# A nanobody against acyl carrier protein

How does a binder grip a small, acidic protein at a site that mixes greasy helical surface with serines, threonines and carboxylates? It has to cover the hydrocarbon without stranding polar groups away from water. The target here is an acyl carrier protein from Pseudomonadota, and the binder is a nanobody. All structures and effects on binding come from computation, and none from laboratory measurement.

Target sequence: MNITNDSVLNDIQGAILDVVGPEWADEMDITPDTNMTTGIELDSIEISKVIEAMFQRYPHVRFEEWFASMDIQRIMALTLGDIADFVVRESQGVSSA

Starting nanobody: QVKLEESGGGLVQAGGSLRLSCAASGSIRRFFFVGWFRQAPGKEREFVADILSIGGITYYADSVKGRFTIYRDNYKNTVYLQMNSLKPEDTAVYYCNAYDLKRQREYWGQGTQVTVSS

Modelled complex:
């Protein structure tokens, strides 16, 4: 089982670096408490690219349904830890190919 | 300066349809969400619909679910509100609303009047 909170946070960091470039690697401090929308100083296009990369990385996770169950204020309050927790929960019981 | 321009309002009979447009002066994709509020005379402004930049996820007030559809056209730099099965209680000024995440600032259009006659 390779999907853990730490592995998801590492995947998120990798997605951010893919969007902004590798030269920013040392300036990022990705923690479970980092706010998804405001804590990494990305604009709306960049945030969307990062999250959509997560959709592609974890195709078994029902991200769109999850976001649709919230209001805008809840989404703007989400942390990267919340994302990781959801991915881990959705990955439990998923059969390997 | 960001500018939101609504159009498509007008007078329509109950059961009819209208499509509102909200055009942005820059890229509509810069906004974390774009949506619509409405205000009837003597009432508070109320939420109608939003479309989120993430995945194009949409939100609707209960009073309009199943009748209204919000969608985005990135090529035309415009967000639309398709309003079907209109009722007299939908009569209001409809405002486009957008949030710029990077600037942490909310923007409003000047509004477009929708009047639904019985």

Residues are numbered sequentially along each chain, without an antibody numbering scheme. In the starting model, CDR1 lies against the target's Ser44, Ile45 and the stretch from Ile72 to Met76. CDR2 covers its Ser48, Ile51, Phe67 and Ala68, and CDR3 reaches its Thr37, Asp43 and Met76. Each trial changes the best design so far.

## The CDR1 aromatics and the CDR2 face

In trial 1, the predicted outcome of F32I + S53W is a loss of binding. The binder's Phe32 normally rests on the target's Thr37, Ile75 and Met76, while Ser53 hydrogen-bonds to the target's Ser48. The variant has no reliable placement, perhaps because isoleucine covers less surface or tryptophan crowds a small polar site.

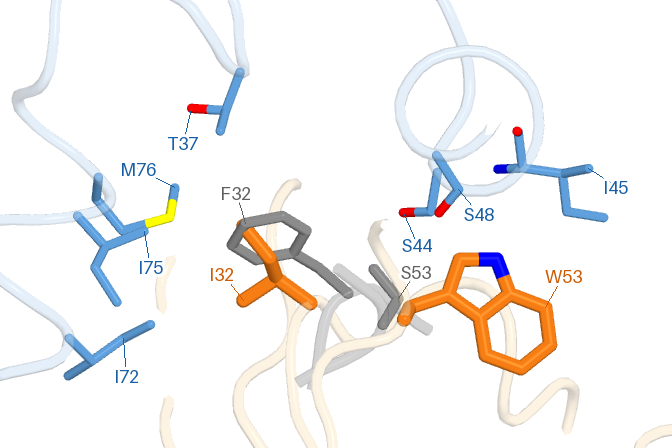
F32I + S53W near target Thr37, Ser48, Ile75 and Met76, with old side chains gray, new ones orange and target residues blue. In every panel, a dashed line is a polar contact in that particular model; the text follows the consensus of the predictions, so the two can differ.

In trial 2, the computed affinity of F33R + S53A trails that of the starting design. Arginine puts a charge where the binder's Phe33 meets the target's Ile72, and alanine removes the hydroxyl facing the target's Ser48. Either could matter, but the docking is too uncertain to say.

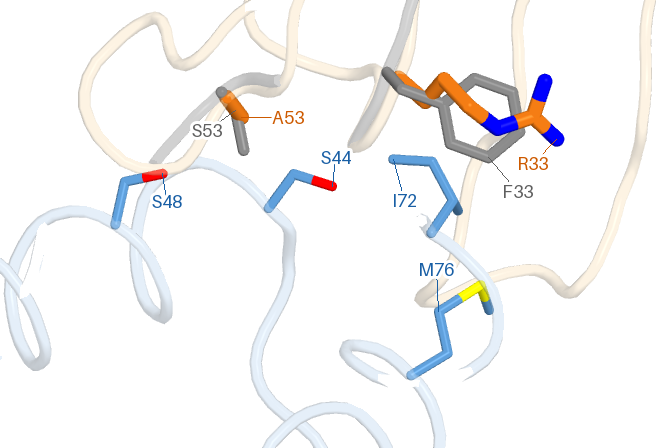
F33R + S53A laid onto the earlier pose, near target Ser48 and Ile72.

The sequence containing F33I + Y59F, trial 3, is predicted to bind more loosely. The binder's Tyr59 lies on the target's Ala68 and Ile72 and hydrogen-bonds to the backbone of its Phe67. Phenylalanine lacks the hydroxyl, and position 33 loses its ring too. No dependable complex emerges.

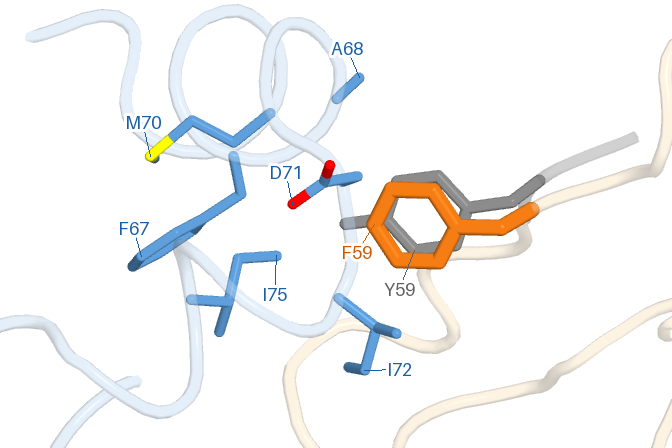
Y59F beside target Phe67, Ala68 and Ile72.

Trial 4, I54Q + Y59S, weakens the modelled affinity and leaves the binding mode unsettled. The binder's Ile54 sits against the target's Ile51 and Phe67, poor company for an amide, and serine probably falls short of the surface Tyr59 covers.

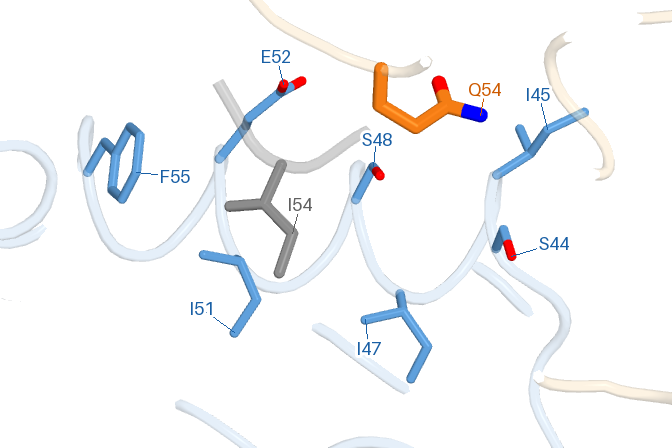
I54Q laid onto the earlier pose, near target Ile47, Ser48 and Ile51.

For L52V + K102Q, trial 5, the computed result is a loss. The binder's Leu52 only grazes the target's Ile72 and Ile75, and Lys102 lies against its Asp43. Shortening one and neutralizing the other may both cost something, though no trustworthy arrangement shows how. The starting design remains the best so far.

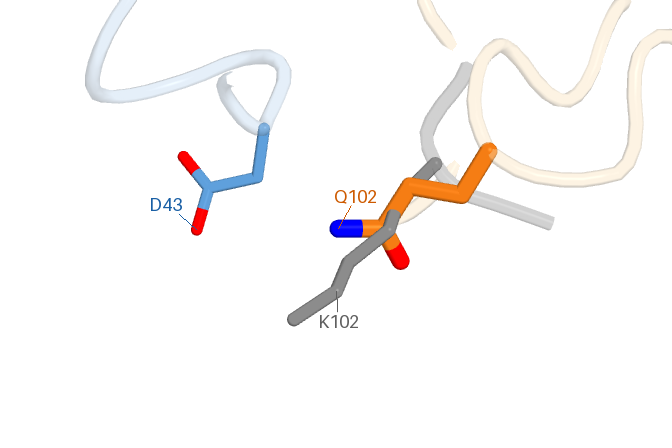
K102Q beside target Asp43.

## The CDR2 tip and the flanking loops

In trial 6, the predicted affinity of R30K + G55Y far exceeds that of the starting design, and both changes carry forward. Lys30 keeps the backbone hydrogen bond that Arg30 makes to the target's Ser44. Where Gly55 hardly reaches the target, tyrosine now lies across its Ile51, Phe63, Glu64 and Phe67. The binder's Tyr59 also picks up the target's Met70 and Asp71, and Gln104 its Thr38, while Arg29 eases off the target's Ile45 and Ser53 loses its backbone bond to the target's Ser48. Covering exposed hydrophobic surface with a ring is the likeliest source of the gain, although neither change is tested alone.

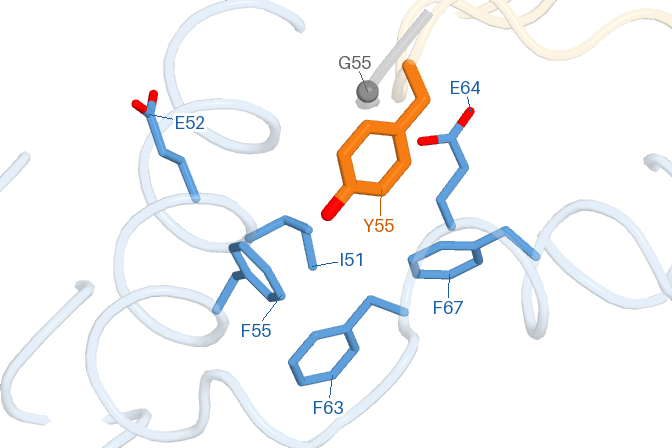
G55Y beside target Ile51, Phe63, Glu64 and Phe67.

With F32Y + Q104Y, trial 7, the nanobody is expected to bind far more loosely than this new best design. A hydroxyl on its Phe32 may fit badly against the target's Ile75 and Met76, and tyrosine adds bulk where Gln104 meets the target's Thr38. The model finds no convincing fit.

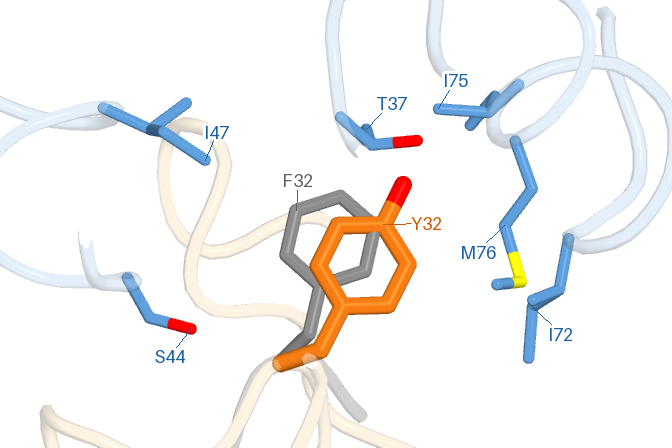
F32Y near target Thr37, Ile75 and Met76.

Y59M + K102N, trial 8, sharply weakens predicted affinity, and the docking becomes doubtful. Methionine offers neither Tyr59's flat ring against the target's Met70, Asp71 and Ile72 nor its hydroxyl. Asparagine removes the positive charge beside the target's Asp43.

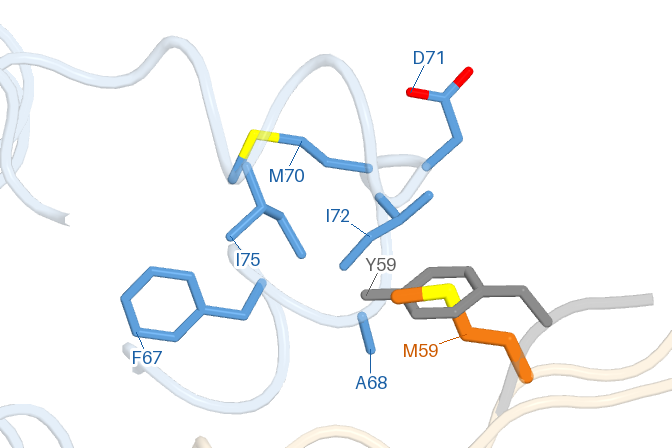
Y59M near target Phe67, Met70, Asp71 and Ile72.

The modelled outcome of trial 9, I57V + L101Y, is a large loss, with no secure orientation. Valine trims the binder's Ile57, which touches the target's Glu64, Phe67 and Ala68. Tyrosine may be too bulky where Leu101 meets the target's Thr37.

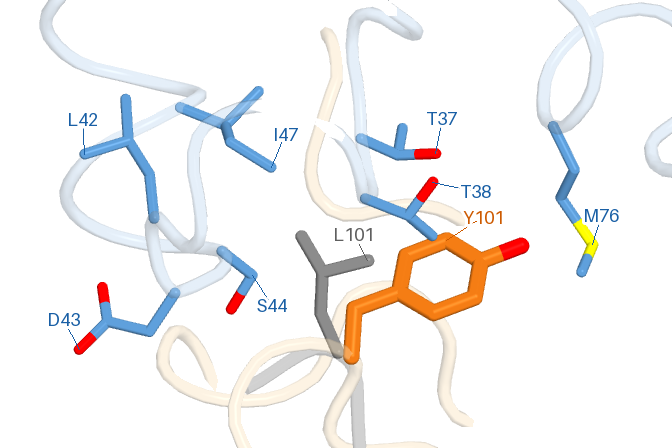
L101Y near target Thr37, Leu42 and Ser44.

In trial 10, the computed affinity of F32I + Y55S falls far below that of the best design so far. The pair removes the rings covering the target's Ile75 and Met76 on one side and its Phe63 and Phe67 on the other, plausibly why no clear complex forms.

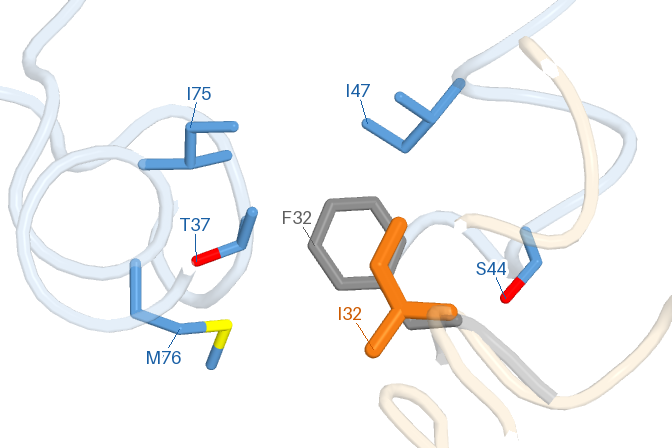
F32I laid onto the earlier pose, near target Thr37, Ile75 and Met76.

## The margins of the site

The sequence containing R29F + L52K, trial 11, is predicted to bind more loosely. Phe29 settles onto the target's Ile45, which Arg29 only brushes, and Lys52 meets the target's Ile75 where Leu52 meets its Ile72. The binder's Ser53 and Ile54 gain hydrogen bonds to the target's Ser48, and Phe32 reaches its Ile72. However, the binder's Asp50 leaves Ile72, and Tyr55 slips off the target's Ile51 and Phe63. The new contacts apparently fail to pay for the lost packing and a charge beside hydrocarbon.

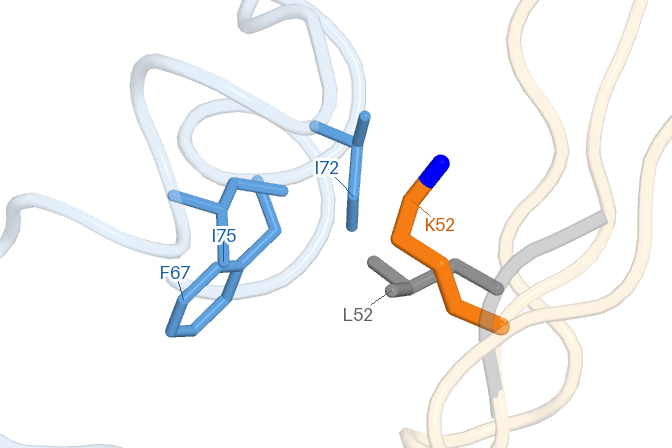
L52K near target Phe67, Ile72 and Ile75.

Trial 12, Y55F + L101Y, greatly weakens modelled affinity and gives no credible placement. Phenylalanine keeps the ring that faces the target's Phe63 and Phe67, but tyrosine again replaces the leucine beside its Thr37, as in trial 9. We therefore cannot conclude that the binder's Tyr55 needs its hydroxyl.

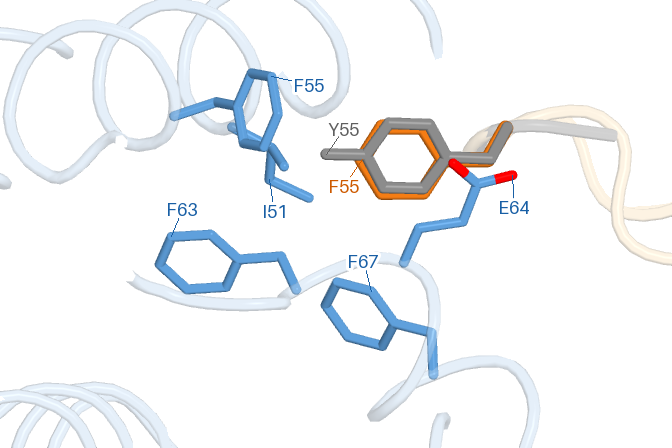
Y55F near target Ile51, Phe63, Glu64 and Phe67.

For F32H + K102Y, trial 13, the predicted result is a large loss. Histidine brings a smaller, polar ring to the target's Ile75 and Met76, and tyrosine removes the charge near its Asp43. Both are plausible costs, but the new contacts cannot be read reliably.

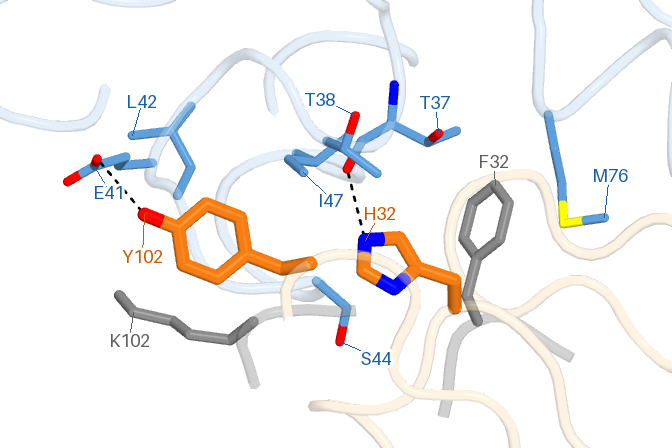
F32H + K102Y near target Thr37, Glu41, Leu42 and Met76.

In trial 14, the computed affinity of F31Y + L101Q exceeds that of the best design so far, and both changes are kept. Tyr31, like Phe31, only skims the target's Ser44. Gln101 retains leucine's contact with the target's Thr37 and adds hydrogen bonds to its Ser44 and the backbone of its Leu42. An amide suits this polar corner, so glutamine is the likelier contributor, though that is an inference. The binder's Arg29 and Lys30 also close onto the target's Ile45, while Tyr59 trades packing on the target's Met70 for a bond to that residue's backbone, releasing the one to Phe67.

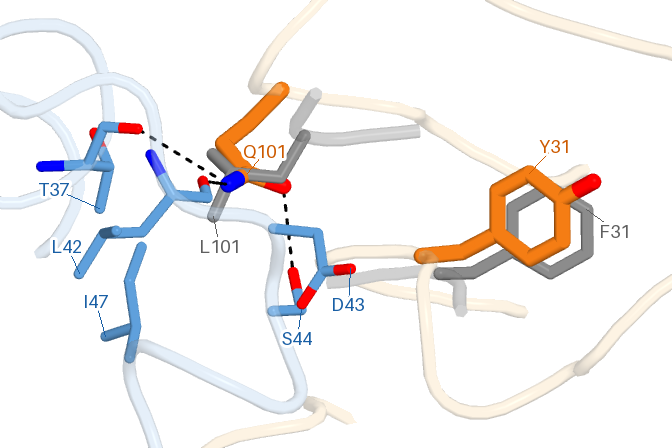
F31Y + L101Q near target Thr37, Leu42, Asp43 and Ser44.

## The helical face

With F32T + Y55R, trial 15, binding is predicted to be far looser, and the geometry is unresolved. Threonine probably covers little of the target's Ile75 and Met76. Arginine might pair with the target's Glu64, but it replaces a ring that also covers Ile51, Phe63 and Phe67 there.

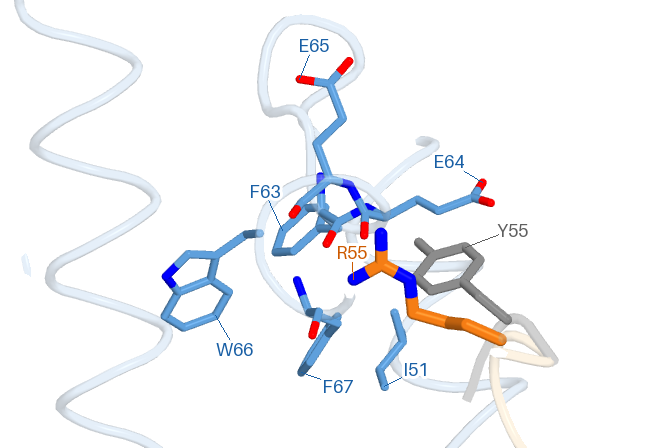
Y55R laid onto the earlier pose, near target Ile51, Phe63, Glu64 and Phe67.

F33L + I57R, trial 16, severely weakens computed affinity. Leucine replaces the ring against the target's Ile72, and arginine brings charge to its Phe67 and Ala68. With no well-defined complex, the two effects cannot be separated.

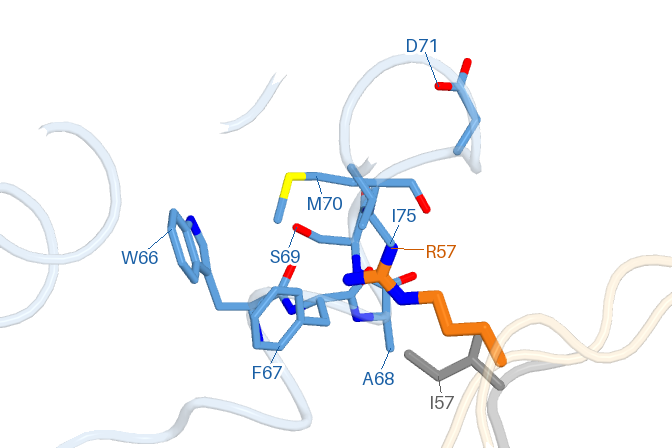
I57R laid onto the earlier pose, near target Trp66, Phe67 and Ala68.

The predicted outcome of F32Y + Y59V, trial 17, is a large loss, again without a dependable fit. Tyrosine adds a hydroxyl near the target's Ile75 and Met76. Valine cannot make Tyr59's side-chain bond to the target's Met70 backbone and likely covers less of its Asp71 and Ile72.

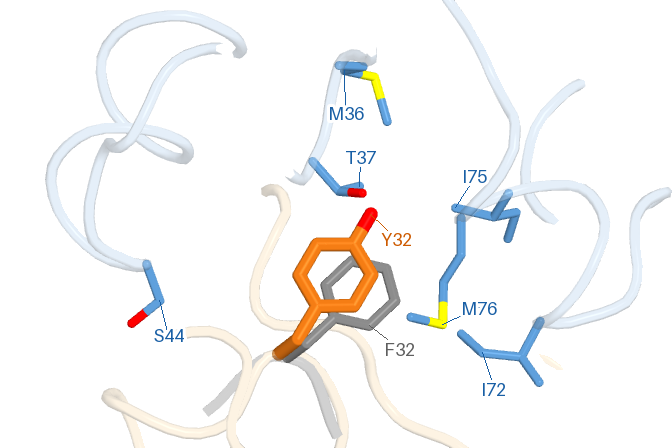
F32Y near target Thr37, Ile75 and Met76.

In trial 18, the modelled affinity of R29H + I54R lies far behind that of the best design so far. Histidine shortens the side chain on the target's Ile45, and arginine swaps hydrocarbon for charge against its Ile51 and Phe67. The latter looks the harsher mismatch, but the variant cannot be placed with any assurance.

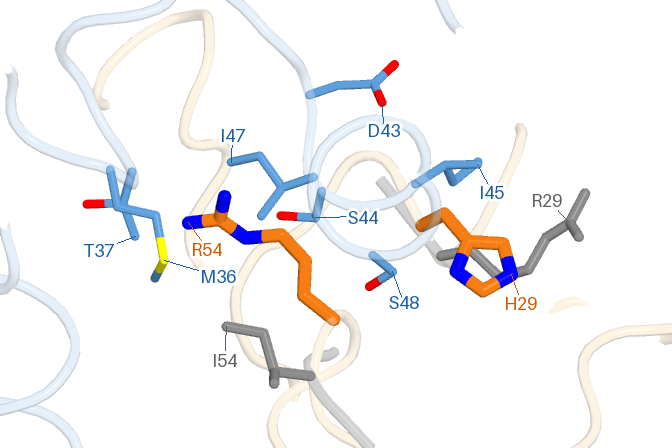
R29H + I54R laid onto the earlier pose, near target Ile45, Ser48 and Ile51.

The sequence containing Y31F + Y55L, trial 19, is expected to bind far more loosely. Here the contacts are legible. Of the patch Tyr55 covers, Leu55 holds only the target's Glu64, leaving Ile51, Phe63 and Phe67. The binder's Phe31, Ser53 and Tyr59 gain hydrogen bonds to the target's Ser44, Ser48 and Phe67, respectively, and Ile54 reaches its Ile47, but Tyr59 loses the target's Asp71 and Lys102 its Glu41. Since Phe31 is present in the trial 6 design, the missing ring at position 55 is the stronger suspect.

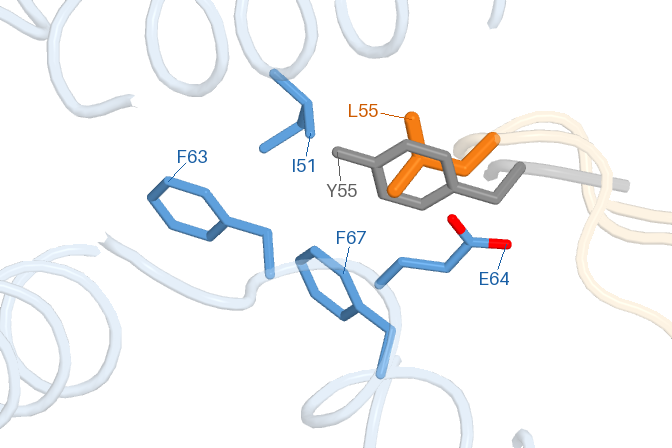
Y55L near target Ile51, Phe63, Glu64 and Phe67.

## What the target asks of a binder

The best design overall comes from trial 14 and carries R30K + F31Y + G55Y + L101Q. It is predicted to bind far better than the start, though its interface is modelled with only moderate confidence.

Final sequence: QVKLEESGGGLVQAGGSLRLSCAASGSIRKYFFVGWFRQAPGKEREFVADILSIYGITYYADSVKGRFTIYRDNYKNTVYLQMNSLKPEDTAVYYCNAYDQKRQREYWGQGTQVTVSS

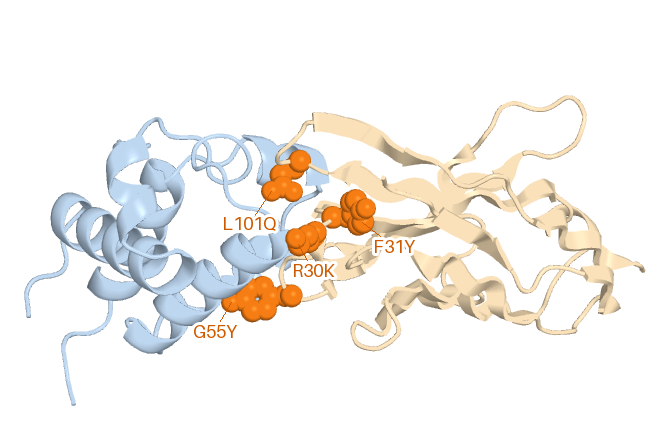
The final complex, with the target pale blue, the binder pale orange and side chains that differ from the start as orange spheres.

The predictions favor aromatic and aliphatic cover for the target's helices. The binder's Tyr55, with Ile54 and Ile57, covers the patch around the target's Phe67. Phe32 and Tyr99 meet the target's Met76, while Phe33, Leu52 and Tyr59 gather around its Ile72, with Tyr59 also bonding to target backbone.

At the polar edge, they favor flexible hydrogen-bonding or positive side chains. The binder's Gln101 bonds to the target's Leu42 backbone and Ser44, Lys30 forms a salt bridge with its Asp43, and Lys102 lies along its Glu41, Leu42 and Asp43.

The models argue against replacing Phe32, Phe33, Tyr55 or Tyr59, putting charge at binder positions 33, 52, 54 or 57, or placing tyrosine at 101. Because every change comes paired with another, these are patterns across trials, and each individual assignment remains an inference.